# Reading a minibinder's interface with flavin reductase

An arginine on a loop of Gluconacetobacter flavin reductase is a busy meeting point: the helical minibinder examined here packs against it, pairs with its charge and hydrogen-bonds to its backbone. All structures and outcomes below are computed, and none comes from a binding measurement.

Target sequence: MAQDVYADDVRMEQAEARALFLEAMSRVAAPVGIVVTDGPAGRYGITVSSVASVSADPPMVLACINQRSPIAGPLAANRLYTVNMLSPAQAEMAERFAGRDGRYPAYDFGCGAWHAGELGEICLEDAIATLTCTPEQVVQAGTHVIVIGRVLRTVVRDDSALLYCRREFCRPVGLSASA

Starting binder: MIEEIIKLYEEAQEALARVQSLEEDDPEYVEALENYGKAWAKFEKLAQRFLDIIKNDEEYEELYDRAIAIALKYPLGEEPSEYEEMIEALKEFQ

Backbone model:
Amino acid sequence: MAQDVYADDVRMEQAEARALFLEAMSRVAAPVGIVVTDGPAGRYGITVSSVASVSADPPMVLACINQRSPIAGPLAANRLYTVNMLSPAQAEMAERFAGRDGRYPAYDFGCGAWHAGELGEICLEDAIATLTCTPEQVVQAGTHVIVIGRVLRTVVRDDSALLYCRREFCRPVGLSASA
Amino acid sequence: MIEEIIKLYEEAQEALARVQSLEEDDPEYVEALENYGKAWAKFEKLAQRFLDIIKNDEEYEELYDRAIAIALKYPLGEEPSEYEEMIEALKEFQ
């Protein structure tokens, strides 16, 4: 009886902390990318909002992938992957590769235009940046793995970034643009 | 259709457990990854088809809104976690 009351209190405090954490993270504008791998372990792609620069020398980038996602194993096992940073015109692709479009499964590469890079990697046409990566380190953290990649090749286009903030896709507006 | 969606989810979870039971250098590891990917694809296809079917069905409006709201939690790309909450909503509907 008393032990059940304490357990319920702890569960409520943890749920409140999780909800507040998610609320805080929802207010932070995050760039949107699609991580793609193709190799002996299969072809997979997934939308992420967790891409971050790790180092410029050598160039390294990370992405956080839910360890239960079908891409998590293949991403580590394949030799190469790409991180494709999206433009606002590609928001629909972001939803499809996040599994949020009932017309397509998350791994249906029939949406979007893809091409093979020089190393055989799969690159998204018209992404604002494509980083060709090799996995250097995979770190388990909570529910996710942090995949830290060495960047082998970078392609950049001059376009605006797709952002995700308050559960909406949005675009950046420069502070000098307001009148 | 709800019962089959839940069954496919559970089969995908069993395939994931197989992957997690293997060392990465095990000769069966890559096959286990492929089996999990296939099981997940079956689950996801049926789940998304069901959501598409009930999207504008007044009888399922509450279920749809709850499943979508739960599944679209942040951060973006929390696929398996999002589906766990969706599965709970589906179980409660029955």

That arginine is the target's Arg68, met by binder helices 1, 2 and 4. Helix 2 also runs along the target loop spanning Gly99 to Tyr107, while the binder loop between helices 3 and 4 sets Leu76 against the target's strands. Each variant is made from the running best, initially the starting binder, and mutations always name binder residues.

## The binder loop and helix 2

The Glu44→Ile/Leu76→Pro variant's predicted engagement with the target fades. Originally, Glu44 hydrogen-bonds to the backbone of target Ala106, and Leu76 nestles among target Val32, Thr47, Ser49, Tyr164 and Phe169, with a backbone hydrogen bond to Ser49. The variant cannot be placed reliably. Isoleucine lacks a polar side chain and proline constrains the backbone, so either could be responsible.

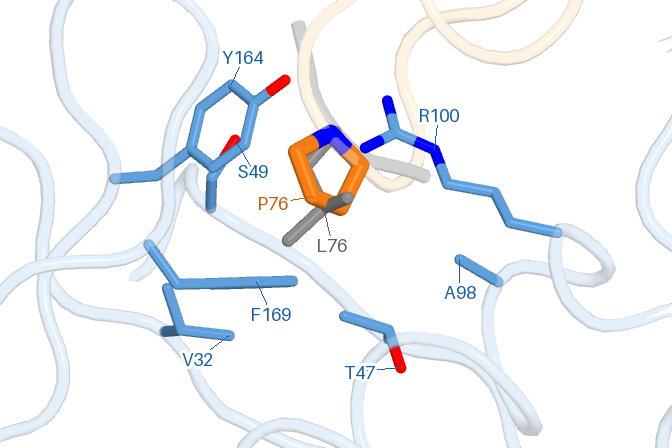
Leu76→Pro among target Val32, Thr47, Ser49, Tyr164 and Phe169, with the old side chain gray, the new one orange and target residues blue. Dashes in these pictures mark polar contacts in a single prediction; the text counts only contacts that most of the models share.

With Leu72→Arg/Glu78→Leu in place, the binder is predicted to underperform the running best. Leu72 had rested against target Arg100, and Glu78 had hydrogen-bonded to target His144. No dependable complex emerges, perhaps because one mutation brings positive charges together while the other removes a hydrogen-bond acceptor.

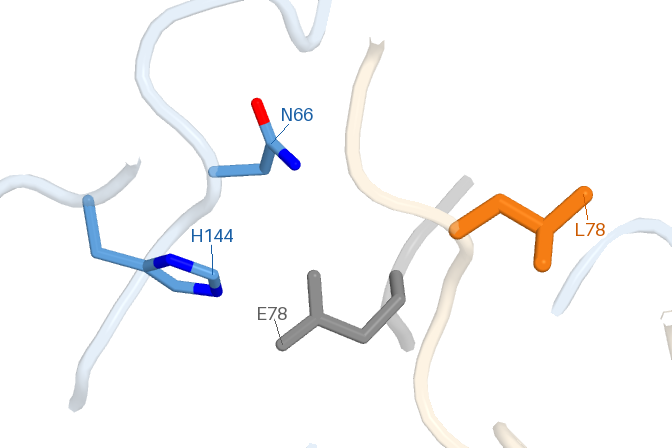
Glu78→Leu, overlaid on the earlier design's pose, beside target Asn66 and His144.

Provided Glu44→Asp is present, the binder's hold on the target is expected to loosen. Its placement becomes uncertain, although aspartate keeps the charge. Being one carbon shorter, it may fail to reach the backbone of target Ala106.

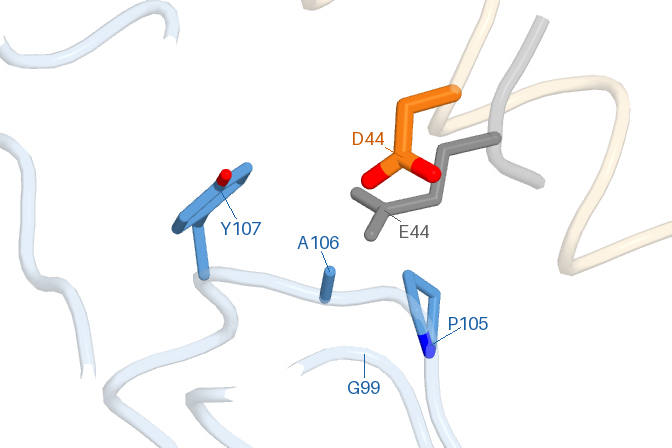
Glu44→Asp near target Gly99, Pro105, Ala106 and Tyr107.

The Lys45→Thr variant's predicted engagement intensifies greatly. Lysine had no consistent partner at this helix 2 position, whereas threonine sits against target Pro105 and hydrogen-bonds to the Ala106 backbone. Its compact shape, offering both a methyl and a hydroxyl, plausibly suits this loop. Nearby, binder Glu44 and Gln48 gain packing with target Gly99, though Gln48 leaves target Gly102. This becomes the running best.

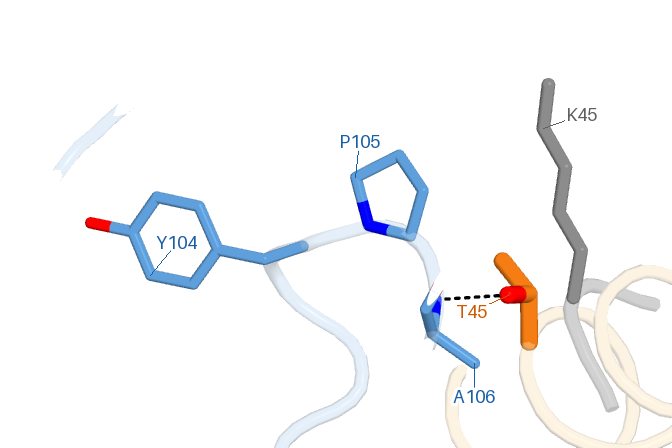
Lys45→Thr beside target Tyr104, Pro105 and Ala106.

## The strand pocket and its flanks

With Leu72→Tyr/Leu76→Ile in place, the binder is predicted to fall far below the running best. Position 72, which now faces target Arg167, keeps its backbone hydrogen bond there but loses its packing. Ile76 retains target Thr47, Tyr164 and Phe169 but leaves Val32 and Val48 for Ala98 and Arg100. Binder Gly77 also loses its backbone bond to target Thr47. Isoleucine branches closer to the backbone and may unseat the loop, although the tyrosine could contribute.

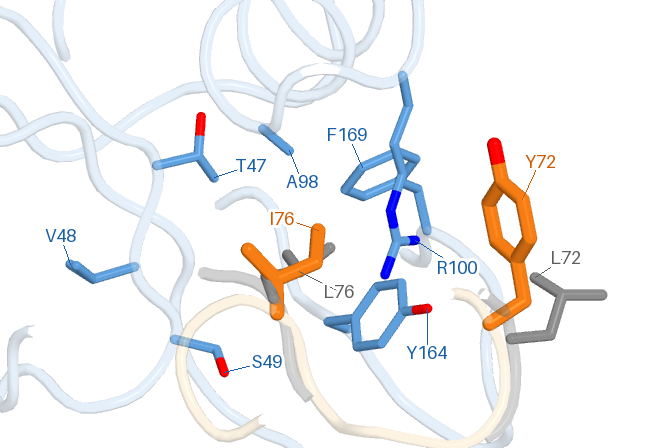
Leu76→Ile and Leu72→Tyr with target Thr47, Val48, Arg100, Tyr164 and Phe169.

Provided Tyr29→His/Glu78→Ser is present, the binder's modelled hold loosens sharply. Tyr29 on helix 2 only grazed target Gly73, while Glu78 hydrogen-bonded to target Asn66 and His144. Serine may be too short to bridge them, but there is no trustworthy structure to check.

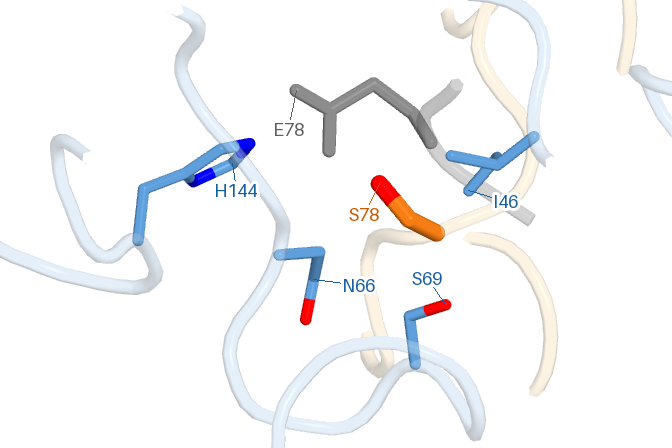
Glu78→Ser, overlaid on the earlier design's pose, near target Ile46, Asn66, Ser69 and His144.

The Glu78→Leu/Glu84→Gln variant's computed engagement fades severely. Leucine cannot reproduce the side-chain bonds to target Asn66 and His144, and neutral glutamine on helix 4 cannot keep the salt bridge to target Arg68. Either loss could explain why no convincing arrangement appears.

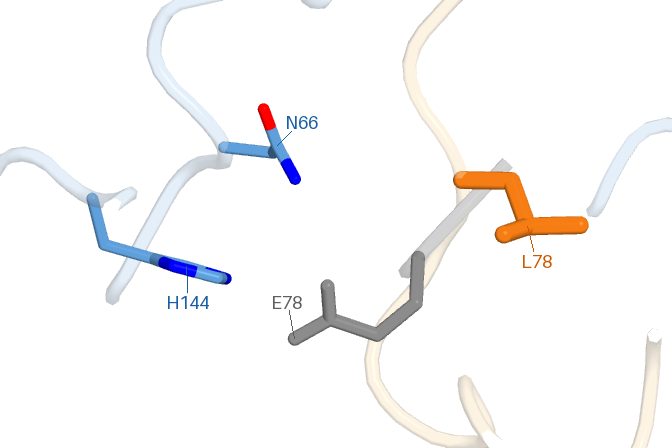
Glu78→Leu superimposed on the earlier design's pose, with target Asn66 and His144.

With Lys73→Trp in place, the binder is predicted to underperform the running best by a wide margin. This helix 3 lysine lay against target Leu22, close to the like charge of target Arg18. Removing that repulsion sounds helpful, yet the variant has no reliable placement. The bulky, rigid ring may not fit where a flexible chain did.

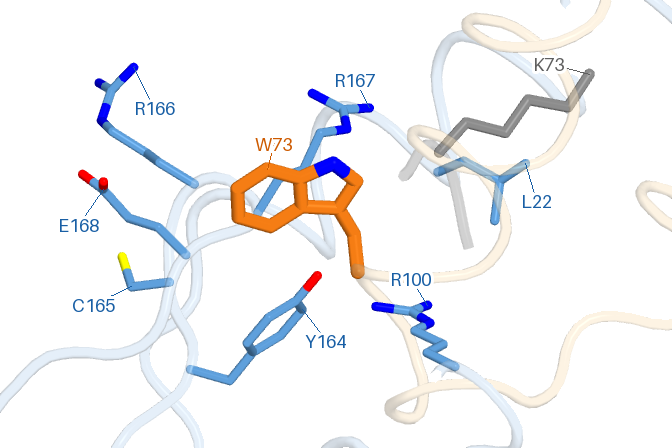
Lys73→Trp, overlaid on the earlier design's pose, near target Leu22, Arg100, Tyr164 and Arg167.

Provided Leu33→Arg/Glu85→Met is present, the binder's hold is expected to loosen greatly. Leu33 on helix 2 had covered target Gly73 and Pro74, and Glu85 on helix 4 had formed a salt bridge with target Arg18. The complex becomes uncertain, plausibly because a charge lands on a nonpolar patch while a charge pair disappears elsewhere.

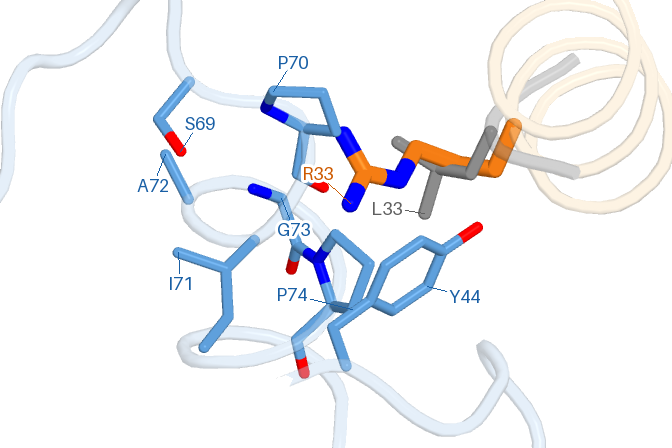
Leu33→Arg, overlaid on the earlier design's pose, near target Tyr44, Pro70, Gly73 and Pro74.

## Around the target's Arg68 and Arg100 loops

The Gln20→Trp/Glu34→Lys variant's predicted engagement intensifies. Gln20 on helix 1 had no lasting contact, but tryptophan lies against target Gln67 and Arg68. On helix 2, Glu34 only brushed target Tyr44, whereas lysine leans on target Ala41. Aromatic rings often pack well with arginine, and lysine offers a long hydrocarbon stem, so either may help. Both mutations are carried forward.

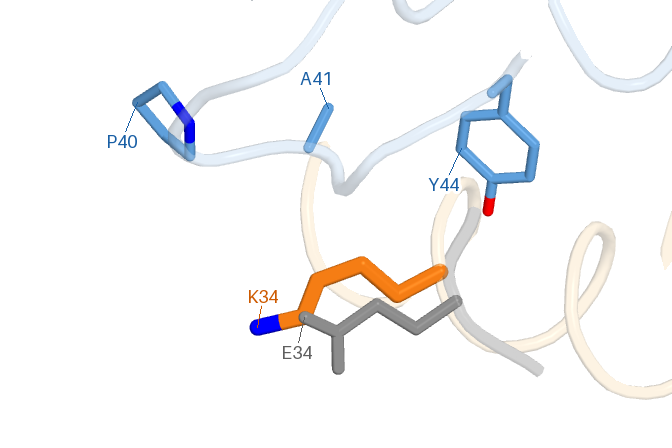
Glu34→Lys beside target Pro40, Ala41 and Tyr44.

With Gln48→Leu/Leu76→Asn in place, the binder is predicted to trail far behind the running best. Gln48 on helix 2 had touched target Gly99 and Arg100, hydrogen-bonding to the glycine's backbone, while Leu76 occupied the strand pocket. No credible complex results. The chemistry seems mismatched at both sites, with a nonpolar side chain facing a backbone partner and an amide facing a largely hydrophobic pocket.

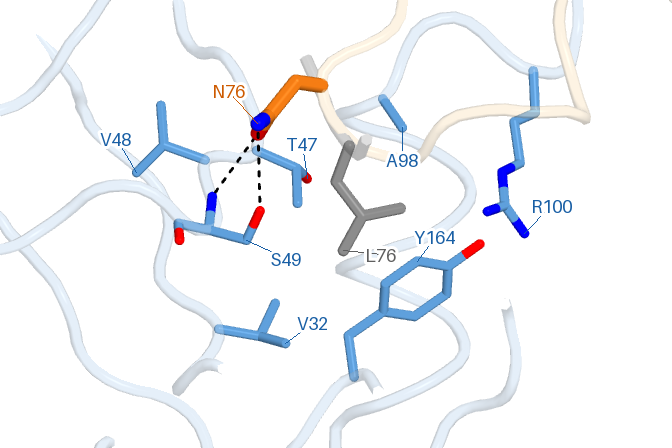
Leu76→Asn among target Val32, Thr47, Val48, Ser49 and Tyr164.

Provided Arg49→Gln/Pro80→Glu is present, the binder's modelled hold loosens. Position 49 on helix 2 skims target Gly102 either way. On helix 4, Glu80 keeps proline's contacts with target Asn66 and Arg68 and adds Ser69. However, the backbone bond between binder Gly77 and target Thr47 disappears, suggesting that proline's rigidity may help organize the preceding loop.

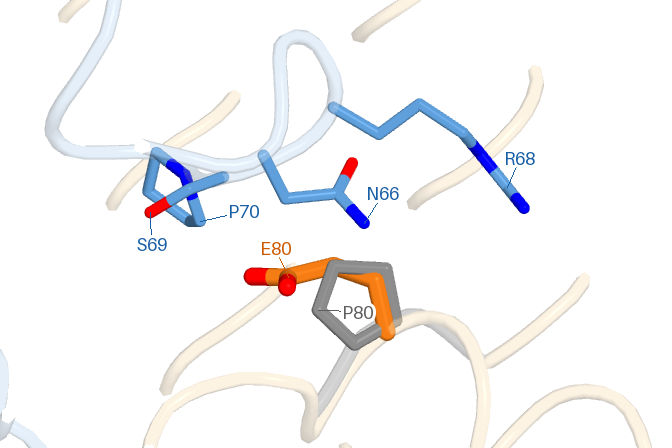
Pro80→Glu beside target Asn66, Arg68, Ser69 and Pro70.

The Ala71→Gln variant's predicted engagement remains steady. This helix 3 position keeps its backbone hydrogen bond to target Arg100 and adds packing against it. The extra contact apparently buys little, and the running best keeps alanine.

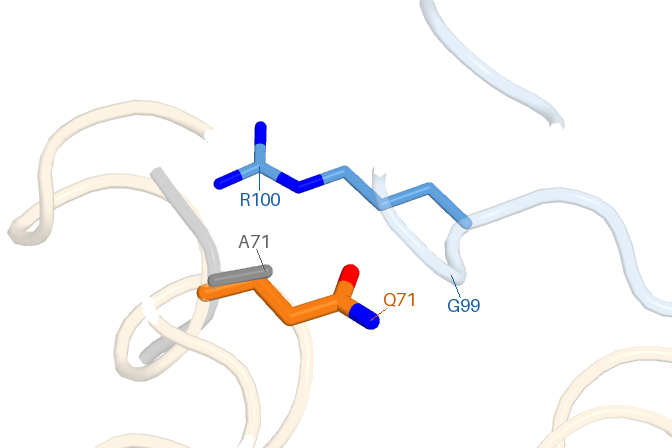
Ala71→Gln near target Gly99 and Arg100.

With Ala71→Val/Glu82→Trp in place, the binder is predicted to outperform the running best. Position 71 trades its backbone bond to target Arg100 for packing. On helix 4, Glu82's salt bridge to that arginine gives way to a tryptophan that scarcely reaches target Ala98 and Gly99. Farther off, binder Val30 and Leu33 gain contacts with target Pro40 and Ala41, respectively. These mixed changes do not clearly explain the improvement. Both mutations are kept.

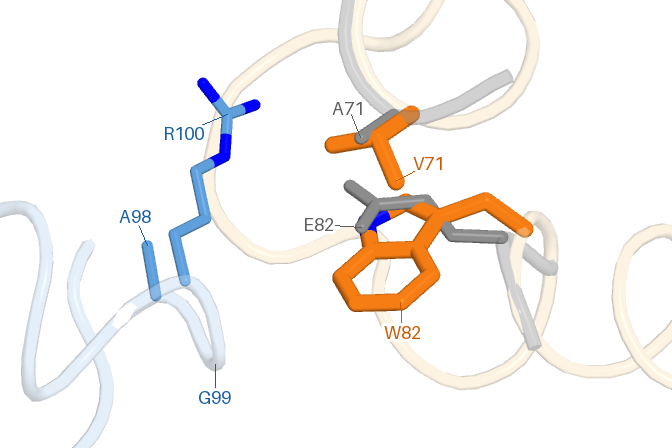
Glu82→Trp and Ala71→Val with target Ala98, Gly99 and Arg100.

## The binder loop's edge

Provided Pro75→Leu is present, the binder's hold is expected to loosen. Proline made only glancing contact with target Leu22 and Ser49, and leucine reaches target Met25. But binder Leu76 loses target Val48, and binder Glu78 loses its bonds to target Asn66 and His144. The proline probably matters for positioning its neighbors, and it stays.

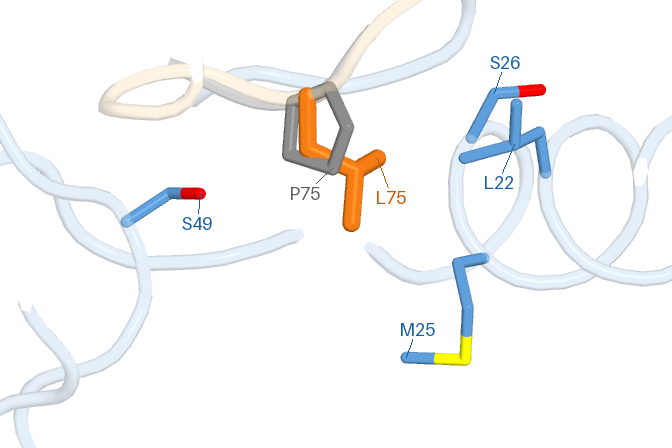
Pro75→Leu near target Leu22, Met25, Ser26 and Ser49.

## The whole interface

The best design overall carries Gln20→Trp/Glu34→Lys/Lys45→Thr/Ala71→Val/Glu82→Trp. It is predicted to be far better than the start, with a confidently modelled interface.

Final sequence: MIEEIIKLYEEAQEALARVWSLEEDDPEYVEALKNYGKAWAKFETLAQRFLDIIKNDEEYEELYDRAIAIVLKYPLGEEPSWYEEMIEALKEFQ

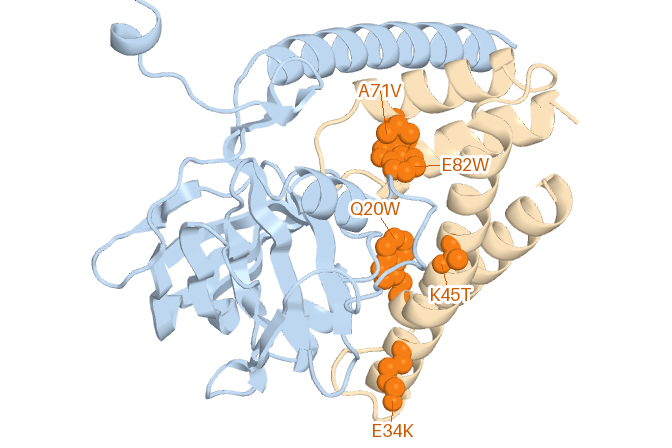
The final complex, with the target pale blue, the binder pale orange and side chains that differ from the start as orange spheres.

The predictions favor a binder loop with leucine at 76 for the strand pocket and glutamate at 78 for target Asn66 and His144, apparently braced by prolines at 75 and 80. Of these, only position 75 is tested alone. On helix 2, single mutations support a small, hydrogen-bonding threonine at 45 and glutamate's full reach at 44.

Paired mutations more tentatively favor binder Gln48 for the target's Gly99 backbone, nonpolar Leu33 for its Gly73 and Pro74, and aromatic Trp20 and acidic Glu84 around its Arg68. Binder Lys34, Val71 and Trp82 also belong to favored pairs. The changes to avoid, by these predictions, are shortening or removing the polar anchors, putting tryptophan at binder position 73, and gaining a contact at the expense of the binder loop's existing fit.